Engineer: The binder is a nanobody covering a patch of loops, strand and helix on TsaE, a tRNA threonylcarbamoyladenosine biosynthesis protein from Salibacter. Numbering is sequential along each chain.

Target: MSVDSTIKEDDLPGFVEETILPLRSDHNVFAFYGDLGAGKTTLIKEICHQLGIEKADVNSPTFALVNEYDNGKVYHFDFYRLEDETEAYDIGFEEYLDSGNLCLIEWPERIENLLPADTVKIVIQHCNFEERNYKVTGT

Starting binder: QVQLQESGGGLVEAGGSLRLSCLGSGLTSRLYIMGWFRQAPGKEREFVASIFLREGTANYADSVKGRFTISRDNAKNTVYLQMSSLKPEDTAVYYCAGRDYDDNKVWGQGTQVTVSS

Modelled complex:
Amino acid sequence: MSVDSTIKEDDLPGFVEETILPLRSDHNVFAFYGDLGAGKTTLIKEICHQLGIEKADVNSPTFALVNEYDNGKVYHFDFYRLEDETEAYDIGFEEYLDSGNLCLIEWPERIENLLPADTVKIVIQHCNFEERNYKVTGT
Amino acid sequence: QVQLQESGGGLVEAGGSLRLSCLGSGLTSRLYIMGWFRQAPGKEREFVASIFLREGTANYADSVKGRFTISRDNAKNTVYLQMSSLKPEDTAVYYCAGRDYDDNKVWGQGTQVTVSS
Repeated sequence: MSVDSTIKEDDLPGFVEETILPLRSDHNVFAFYGDLGAGKTTLIKEICHQLGIEKADVNSPTFALVNEYDNGKVYHFDFYRLEDETEAYDIGFEEYLDSGNLCLIEWPERIENLLPADTVKIVIQHCNFEERNYKVTGT
Repeated sequence: QVQLQESGGGLVEAGGSLRLSCLGSGLTSRLYIMGWFRQAPGKEREFVASIFLREGTANYADSVKGRFTISRDNAKNTVYLQMSSLKPEDTAVYYCAGRDYDDNKVWGQGTQVTVSS
């Protein structure tokens, strides 16, 4: 299945509930692509919120590379500053991928070779002031 | 902080033209998109036009396509809305808005545009 949807920001919760969260039944690794300001962290905050995690607790772990939420049931990665794949090995990235827990990955370009073949890939683009386009693949 | 100030509103006859300006001050380099919204009495605020500040790509509401043009002058930290072929239904308070890389929105105070028949 693939999805290509243009969504107003006020409709994001419905999109997450109806389109993104159901994919968790068959997938645990989600990779988020987009330029700075495209809305990757905003989408991740909404996903986490619908899982019972306060939005204020969800922040991009740009320096730490990974944050854990919900007692280790949700892992949130930000590879924006990653210089090479060896840094991902140093934090045990492959163990997180193999854990069966939800992995939400920002800036996956530096670790593309490490992603499972069934990774859900979400490409986010701003269309105008209030709308973003979401392309969901790998399902 | 970013602050936005609109100017150029006023009274104009139907079929006429008007140019709105939005001057940005403060940390304007953090903005990546600016735009115009309008609110008529008793209605919700609606999108009019937006422009990506880096690329210059513009987007318009269907109701203003072909009549309004948005542009930017990054050296002056200013965004313009050139309005042509104005109609009485264009009467509204026009607000300038910006969005930064942290997904925060900033709004101006608004400028009244009144189009008489």

Analyst: The patch includes the target's His126 to Glu130 stretch, Arg132, loop residues Leu36 and Gly37, and helical Glu9 and Thr42. All structures and binding effects here are predictions, not experimental findings.

Engineer: The binder's Arg99, in CDR3, forms a salt bridge with target Glu9, packs against Phe129 and hydrogen-bonds to its backbone, and lies near the like-charged Arg132. How does Arg99Ala affect affinity?

Analyst: Predicted affinity falls sharply, and no reliable pose emerges. A methyl group probably cannot replace arginine's reach or charge.

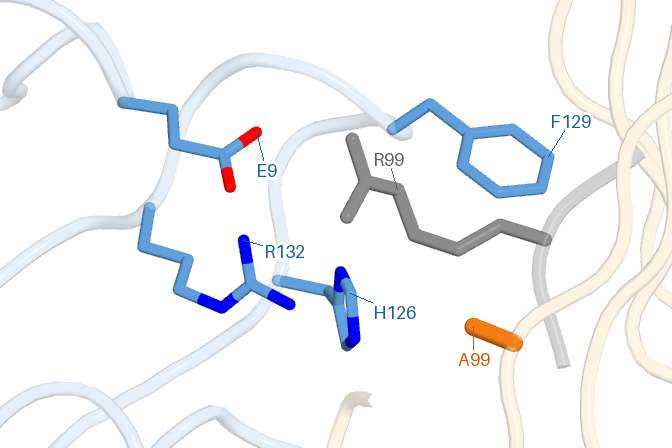
Arg99Ala beside target Glu9, His126, Phe129 and Arg132, with the old side chain gray, the new orange and target residues blue. These views use one predicted model apiece and draw its polar contacts as dashes; the text counts only contacts that most of the models share.

Engineer: Does Arg99Ser, replacing that same arginine, make a better binder than the starting design?

Analyst: No, it is predicted to be far poorer, with no dependable placement. Serine can hydrogen-bond, but is presumably too short, and has no charge to offer Glu9.

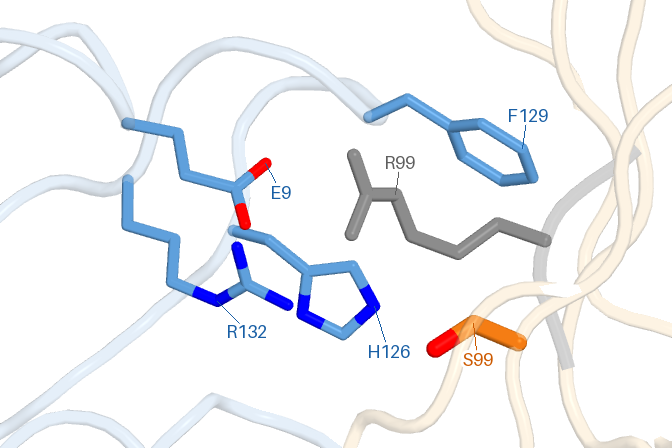
Arg99Ser with target Glu9, His126, Phe129 and Arg132.

Engineer: Next is Tyr32Phe/Arg99Lys/Asn104Gly. Besides Arg99, it changes CDR1's Tyr32, which packs on target His126 and hydrogen-bonds to it and the Gly37 backbone, and CDR3's Asn104, which has no stable contact. Is binding preserved, improved or reduced?

Analyst: Improved, in the prediction, so this variant becomes the current lead. Phe32 loses the hydrogen bonds but packs against Gly37 and His126. Lys99 keeps arginine's contacts and adds packing on His126, suggesting that either long, positive side chain fits. Gly104 makes no lasting contact, and binder Asp103 now sits near the like-charged Glu9. No single mutation can take the credit.

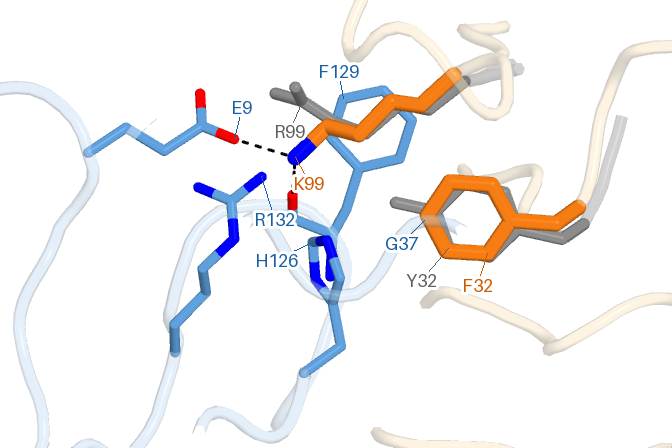
Arg99Lys and Tyr32Phe with target Glu9, Gly37, His126, Phe129 and Arg132.

Engineer: In that lead, CDR1's Ile33 rests on target Asn128 and Phe129, and CDR2's Phe52 on His126 and Cys127. Asp103 hydrogen-bonds to Thr42 and pairs with Arg132. Is binding worse or better with Ile33Phe/Phe52Leu/Asp103Glu?

Analyst: Much worse, as modelled, and the pose is uncertain. Phenylalanine may crowd position 33, leucine may cover less surface, or the longer glutamate may misplace its charge.

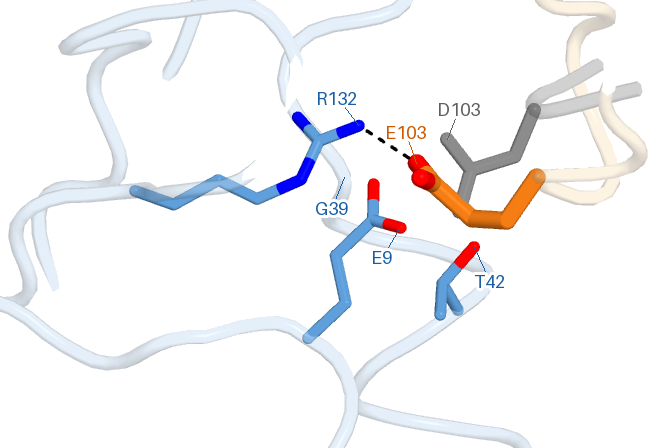
Asp103Glu with target Glu9, Gly39, Thr42 and Arg132.

Engineer: Would Phe32Ala/Gly35Thr/Tyr101Asp hurt? Phe32 and CDR3's Tyr101 both touch target Gly37, along with His126 and Leu36 respectively, while CDR1's Gly35 grazes Phe129.

Analyst: Yes, it is predicted to hurt badly, leaving no trustworthy complex. Losing both rings plausibly strips away packing, and threonine adds bulk near Phe129.

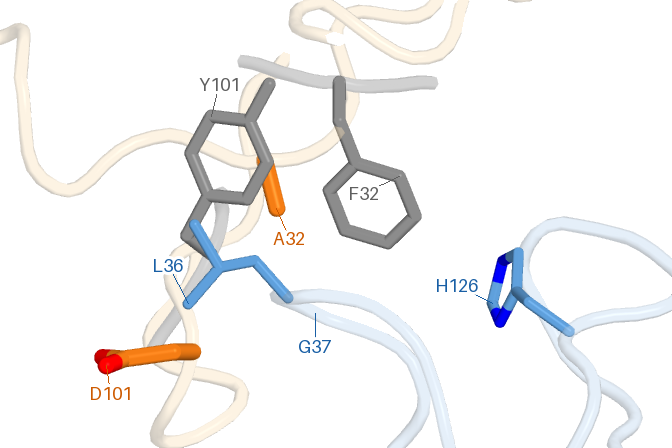
Tyr101Asp and Phe32Ala with target Leu36, Gly37 and His126.

Engineer: What is the effect of Ile33Thr/Gly35Ala/Asp103Ser? It alters two neighbors of target Phe129 and the aspartate bridging to Arg132.

Analyst: Computed affinity drops steeply, without a settled pose. Serine gives up the charge pairing and threonine is less hydrophobic than isoleucine, but the cause is not isolated.

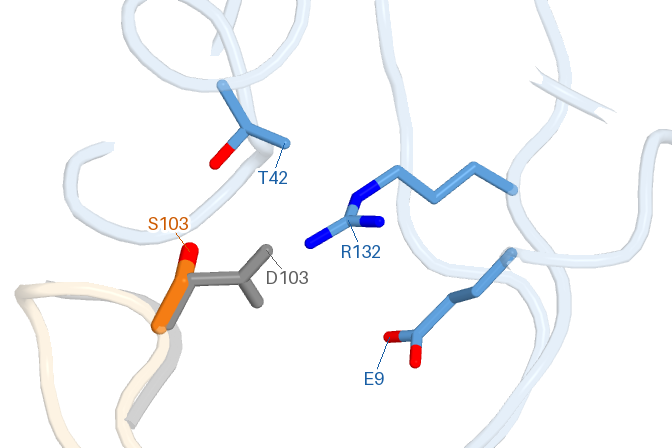
Asp103Ser overlaid on the lead's pose, with target Glu9, Thr42 and Arg132.

Engineer: CDR2's Ser50 touches target Phe129 and hydrogen-bonds to its backbone, and CDR3's Gly98 just brushes that residue. With Phe32 on Gly37 and His126 also changing, is Phe32Trp/Ser50Leu/Gly98Arg a better binder?

Analyst: No, it is expected to be much poorer, and its placement is unresolved. Every replacement is larger, so crowding is a reasonable guess.

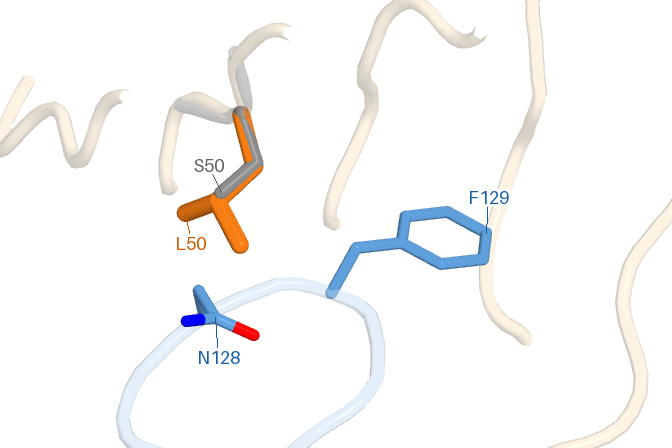
Ser50Leu overlaid on the lead's pose, with target Asn128 and Phe129.

Engineer: Like Ser50, CDR3's Ala97 and Lys105 contact target Phe129, and Lys105 also forms a salt bridge with Glu9. Does Ser50Val/Ala97Met/Lys105Val preserve, improve or reduce binding?

Analyst: Predicted binding is greatly reduced, with no credible docking. Extra bulk may leave Phe129 too little room, and valine at 105 cannot pair with Glu9.

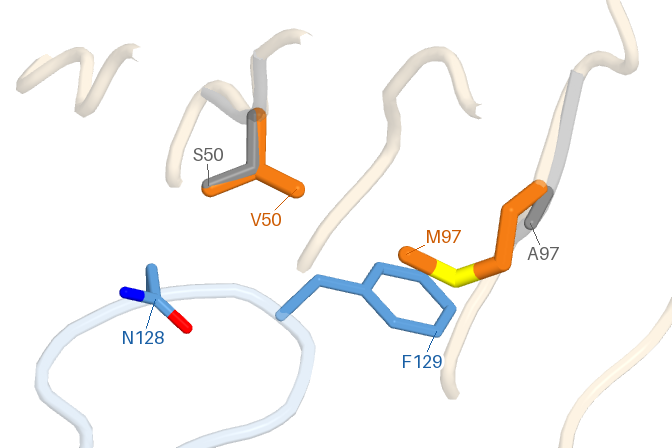
Ser50Val and Ala97Met overlaid on the lead's pose, with target Asn128 and Phe129.

Engineer: Phe52Trp/Gly98Ile/Asp103Pro changes the ring on target His126 and Cys127, the glycine near Phe129, and the partner of Thr42 and Arg132. Worse or better?

Analyst: Far worse by prediction, with the pose in doubt. Proline removes the charge and could distort CDR3, while the other replacements may be too big.

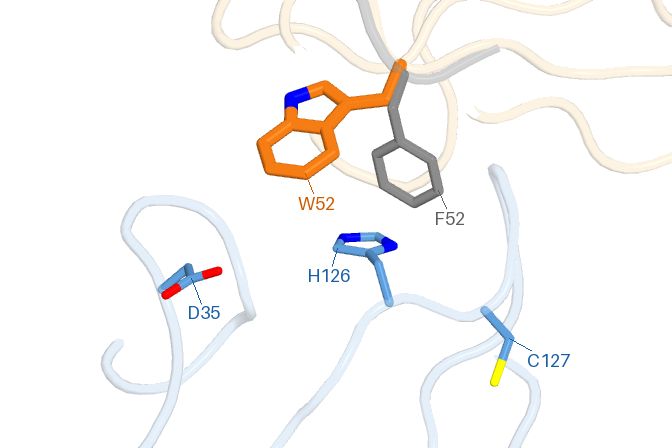
Phe52Trp overlaid on the lead's pose, with target Asp35, His126 and Cys127.

Engineer: Would Ile33Thr/Gly98Ser/Tyr101Lys hurt? Ile33 and Gly98 border target Phe129, and Tyr101 lies against Leu36 and Gly37.

Analyst: Yes, the expected loss is large, and no convincing complex forms. More polar side chains may suit these packing sites poorly, though their separate effects are unknown.

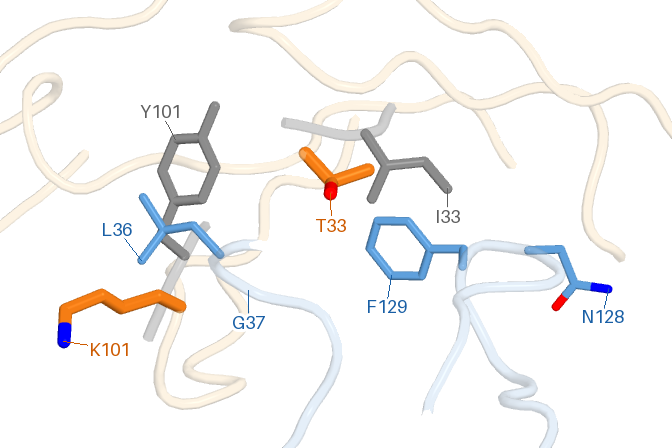
Ile33Thr and Tyr101Lys with target Leu36, Gly37, Asn128 and Phe129.

Engineer: How does Phe52Leu alone, at the contact with target His126 and Cys127, affect affinity?

Analyst: Modelled affinity decreases greatly, and no firm pose remains. Leucine is hydrophobic too, so the ring's broad, flat shape probably matters. This mutation could suffice to explain the earlier Ile33Phe/Phe52Leu/Asp103Glu result.

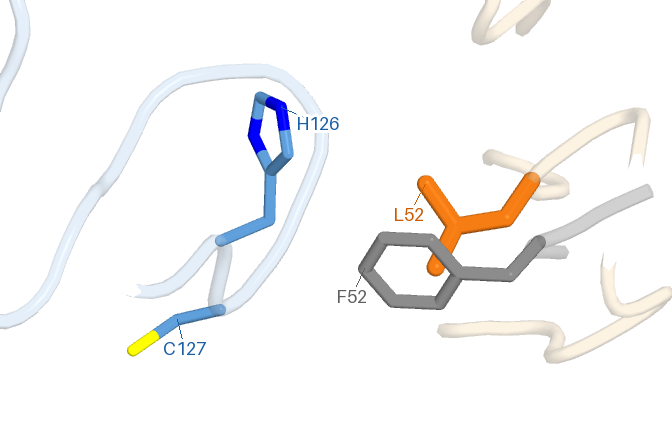
Phe52Leu with target His126 and Cys127.

Engineer: Does Ser50Ala, removing the hydroxyl that bonds to the target's Phe129 backbone, make a better binder?

Analyst: No, the two are predicted to be on par, so the lead keeps serine. Ala50 still packs against Phe129. Elsewhere, Lys105 gains a salt bridge with target Glu130 and Ile33 loses contact with Asn128. The hydrogen bond seems dispensable, at least with a small replacement.

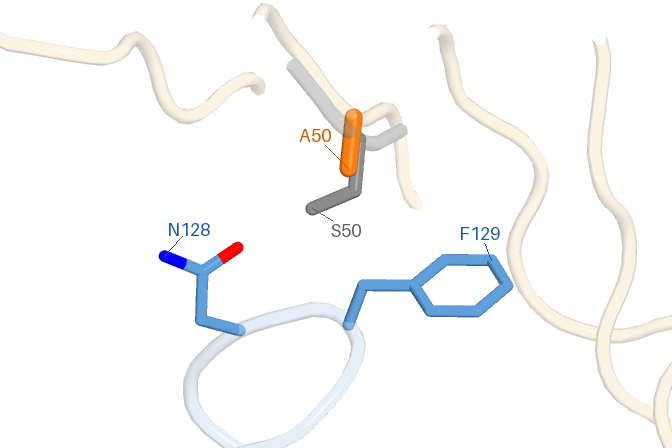
Ser50Ala with target Asn128 and Phe129.

Engineer: Lys99 pairs with target Glu9, touches His126 and Phe129, and bonds to the latter's backbone. Is binding preserved, improved or reduced following Lys99Trp?

Analyst: Heavily reduced, the prediction says, with no assured pose. Tryptophan is large but, like alanine and serine, uncharged, which points to positive charge and flexible reach as the requirement.

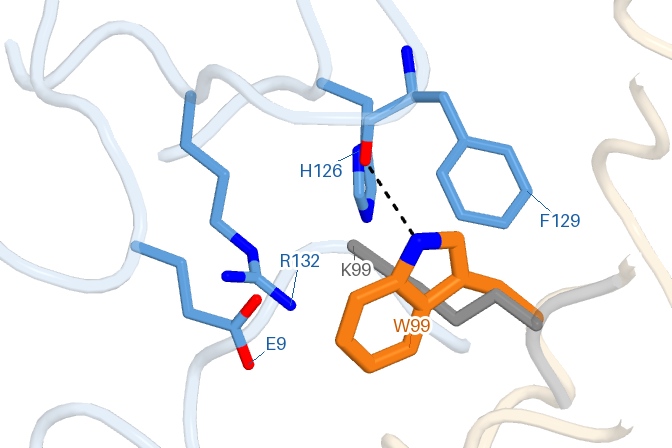
Lys99Trp with target Glu9, His126, Phe129 and Arg132.

Engineer: Is binding worse or better with Phe32Leu, replacing the ring against target Gly37 and His126?

Analyst: Predicted binding is better, and this becomes the current lead. Leu32 packs on Gly37, but neither it nor Lys99 now packs on His126. The contacts do not explain the gain, though a ring appears unnecessary here.

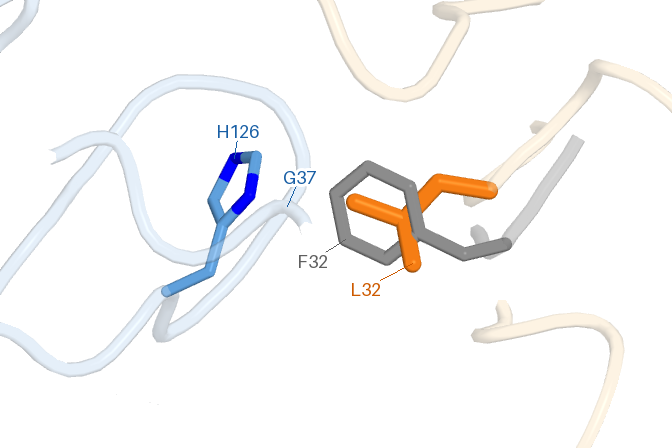
Phe32Leu with target Gly37 and His126.

Engineer: Would Asn59Ala/Lys99Arg/Gly104Asn hurt? CDR2's Asn59 bonds to the target's Cys127 backbone and touches Asn128. Lys99 holds Glu9 and Phe129 and now hydrogen-bonds to His126, while Gly104 has no steady partner.

Analyst: No, it should help, according to the prediction, and it takes over as lead. Ala59 only skims Cys127 and Asn128. Arg99 keeps the Glu9 and Phe129 interactions without the His126 bond, and Asn104 has no steady partner either. Binder Phe52 loses a contact with Asn128, while Asp103 no longer sits near Glu9. Less repulsion might contribute, but these mutations cannot be separated.

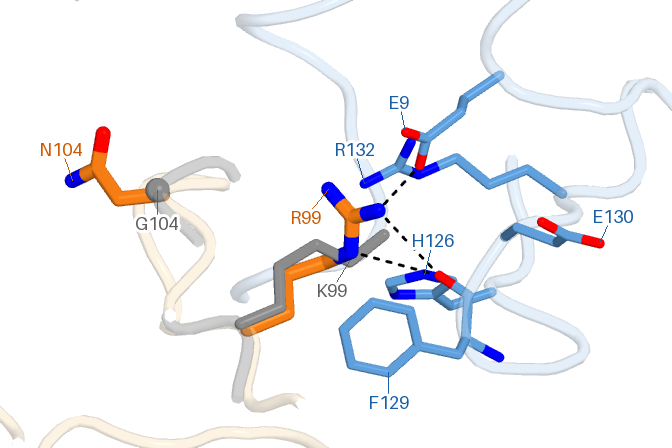
Lys99Arg and Gly104Asn with target Glu9, His126, Phe129, Glu130 and Arg132.

Engineer: Which design comes out best overall?

Analyst: That last variant, with a confidently modelled interface and far better predicted binding than the start. With positions 99 and 104 restored, its net change is Tyr32Leu/Asn59Ala.

Final binder: QVQLQESGGGLVEAGGSLRLSCLGSGLTSRLLIMGWFRQAPGKEREFVASIFLREGTAAYADSVKGRFTISRDNAKNTVYLQMSSLKPEDTAVYYCAGRDYDDNKVWGQGTQVTVSS

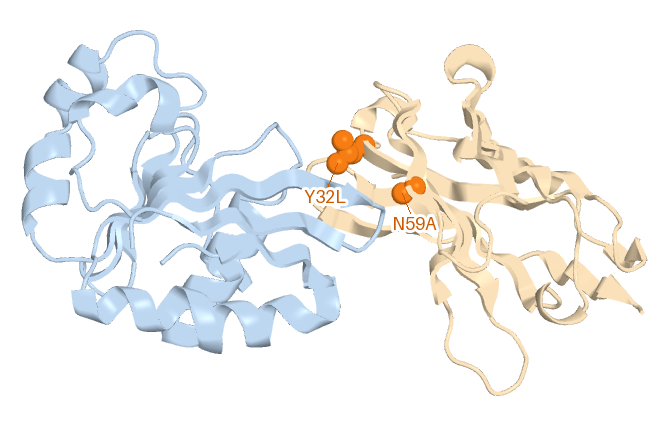
The final complex, target pale blue and binder pale orange, with side chains differing from the start as orange spheres.

Engineer: What does this target want from a binder?

Analyst: The predictions favor enclosing target Phe129 with binder Ile33, framework Phe37 and Phe47, Ala97, and a small serine or alanine at 50. They favor arginine or lysine at 99, facing Glu9, phenylalanine at 52 against His126 and Cys127, and leucine over phenylalanine at 32 beside Gly37. Position 59 can do without its hydrogen bond.

The best design also keeps Tyr101 on Leu36, Asp103 on Thr42 and Arg132, and Lys105 on Glu9, though these change only in combinations, so their individual importance is uncertain. The predictions argue against short or uncharged residues at 99, leucine at 52 and, more tentatively, added bulk around Phe129.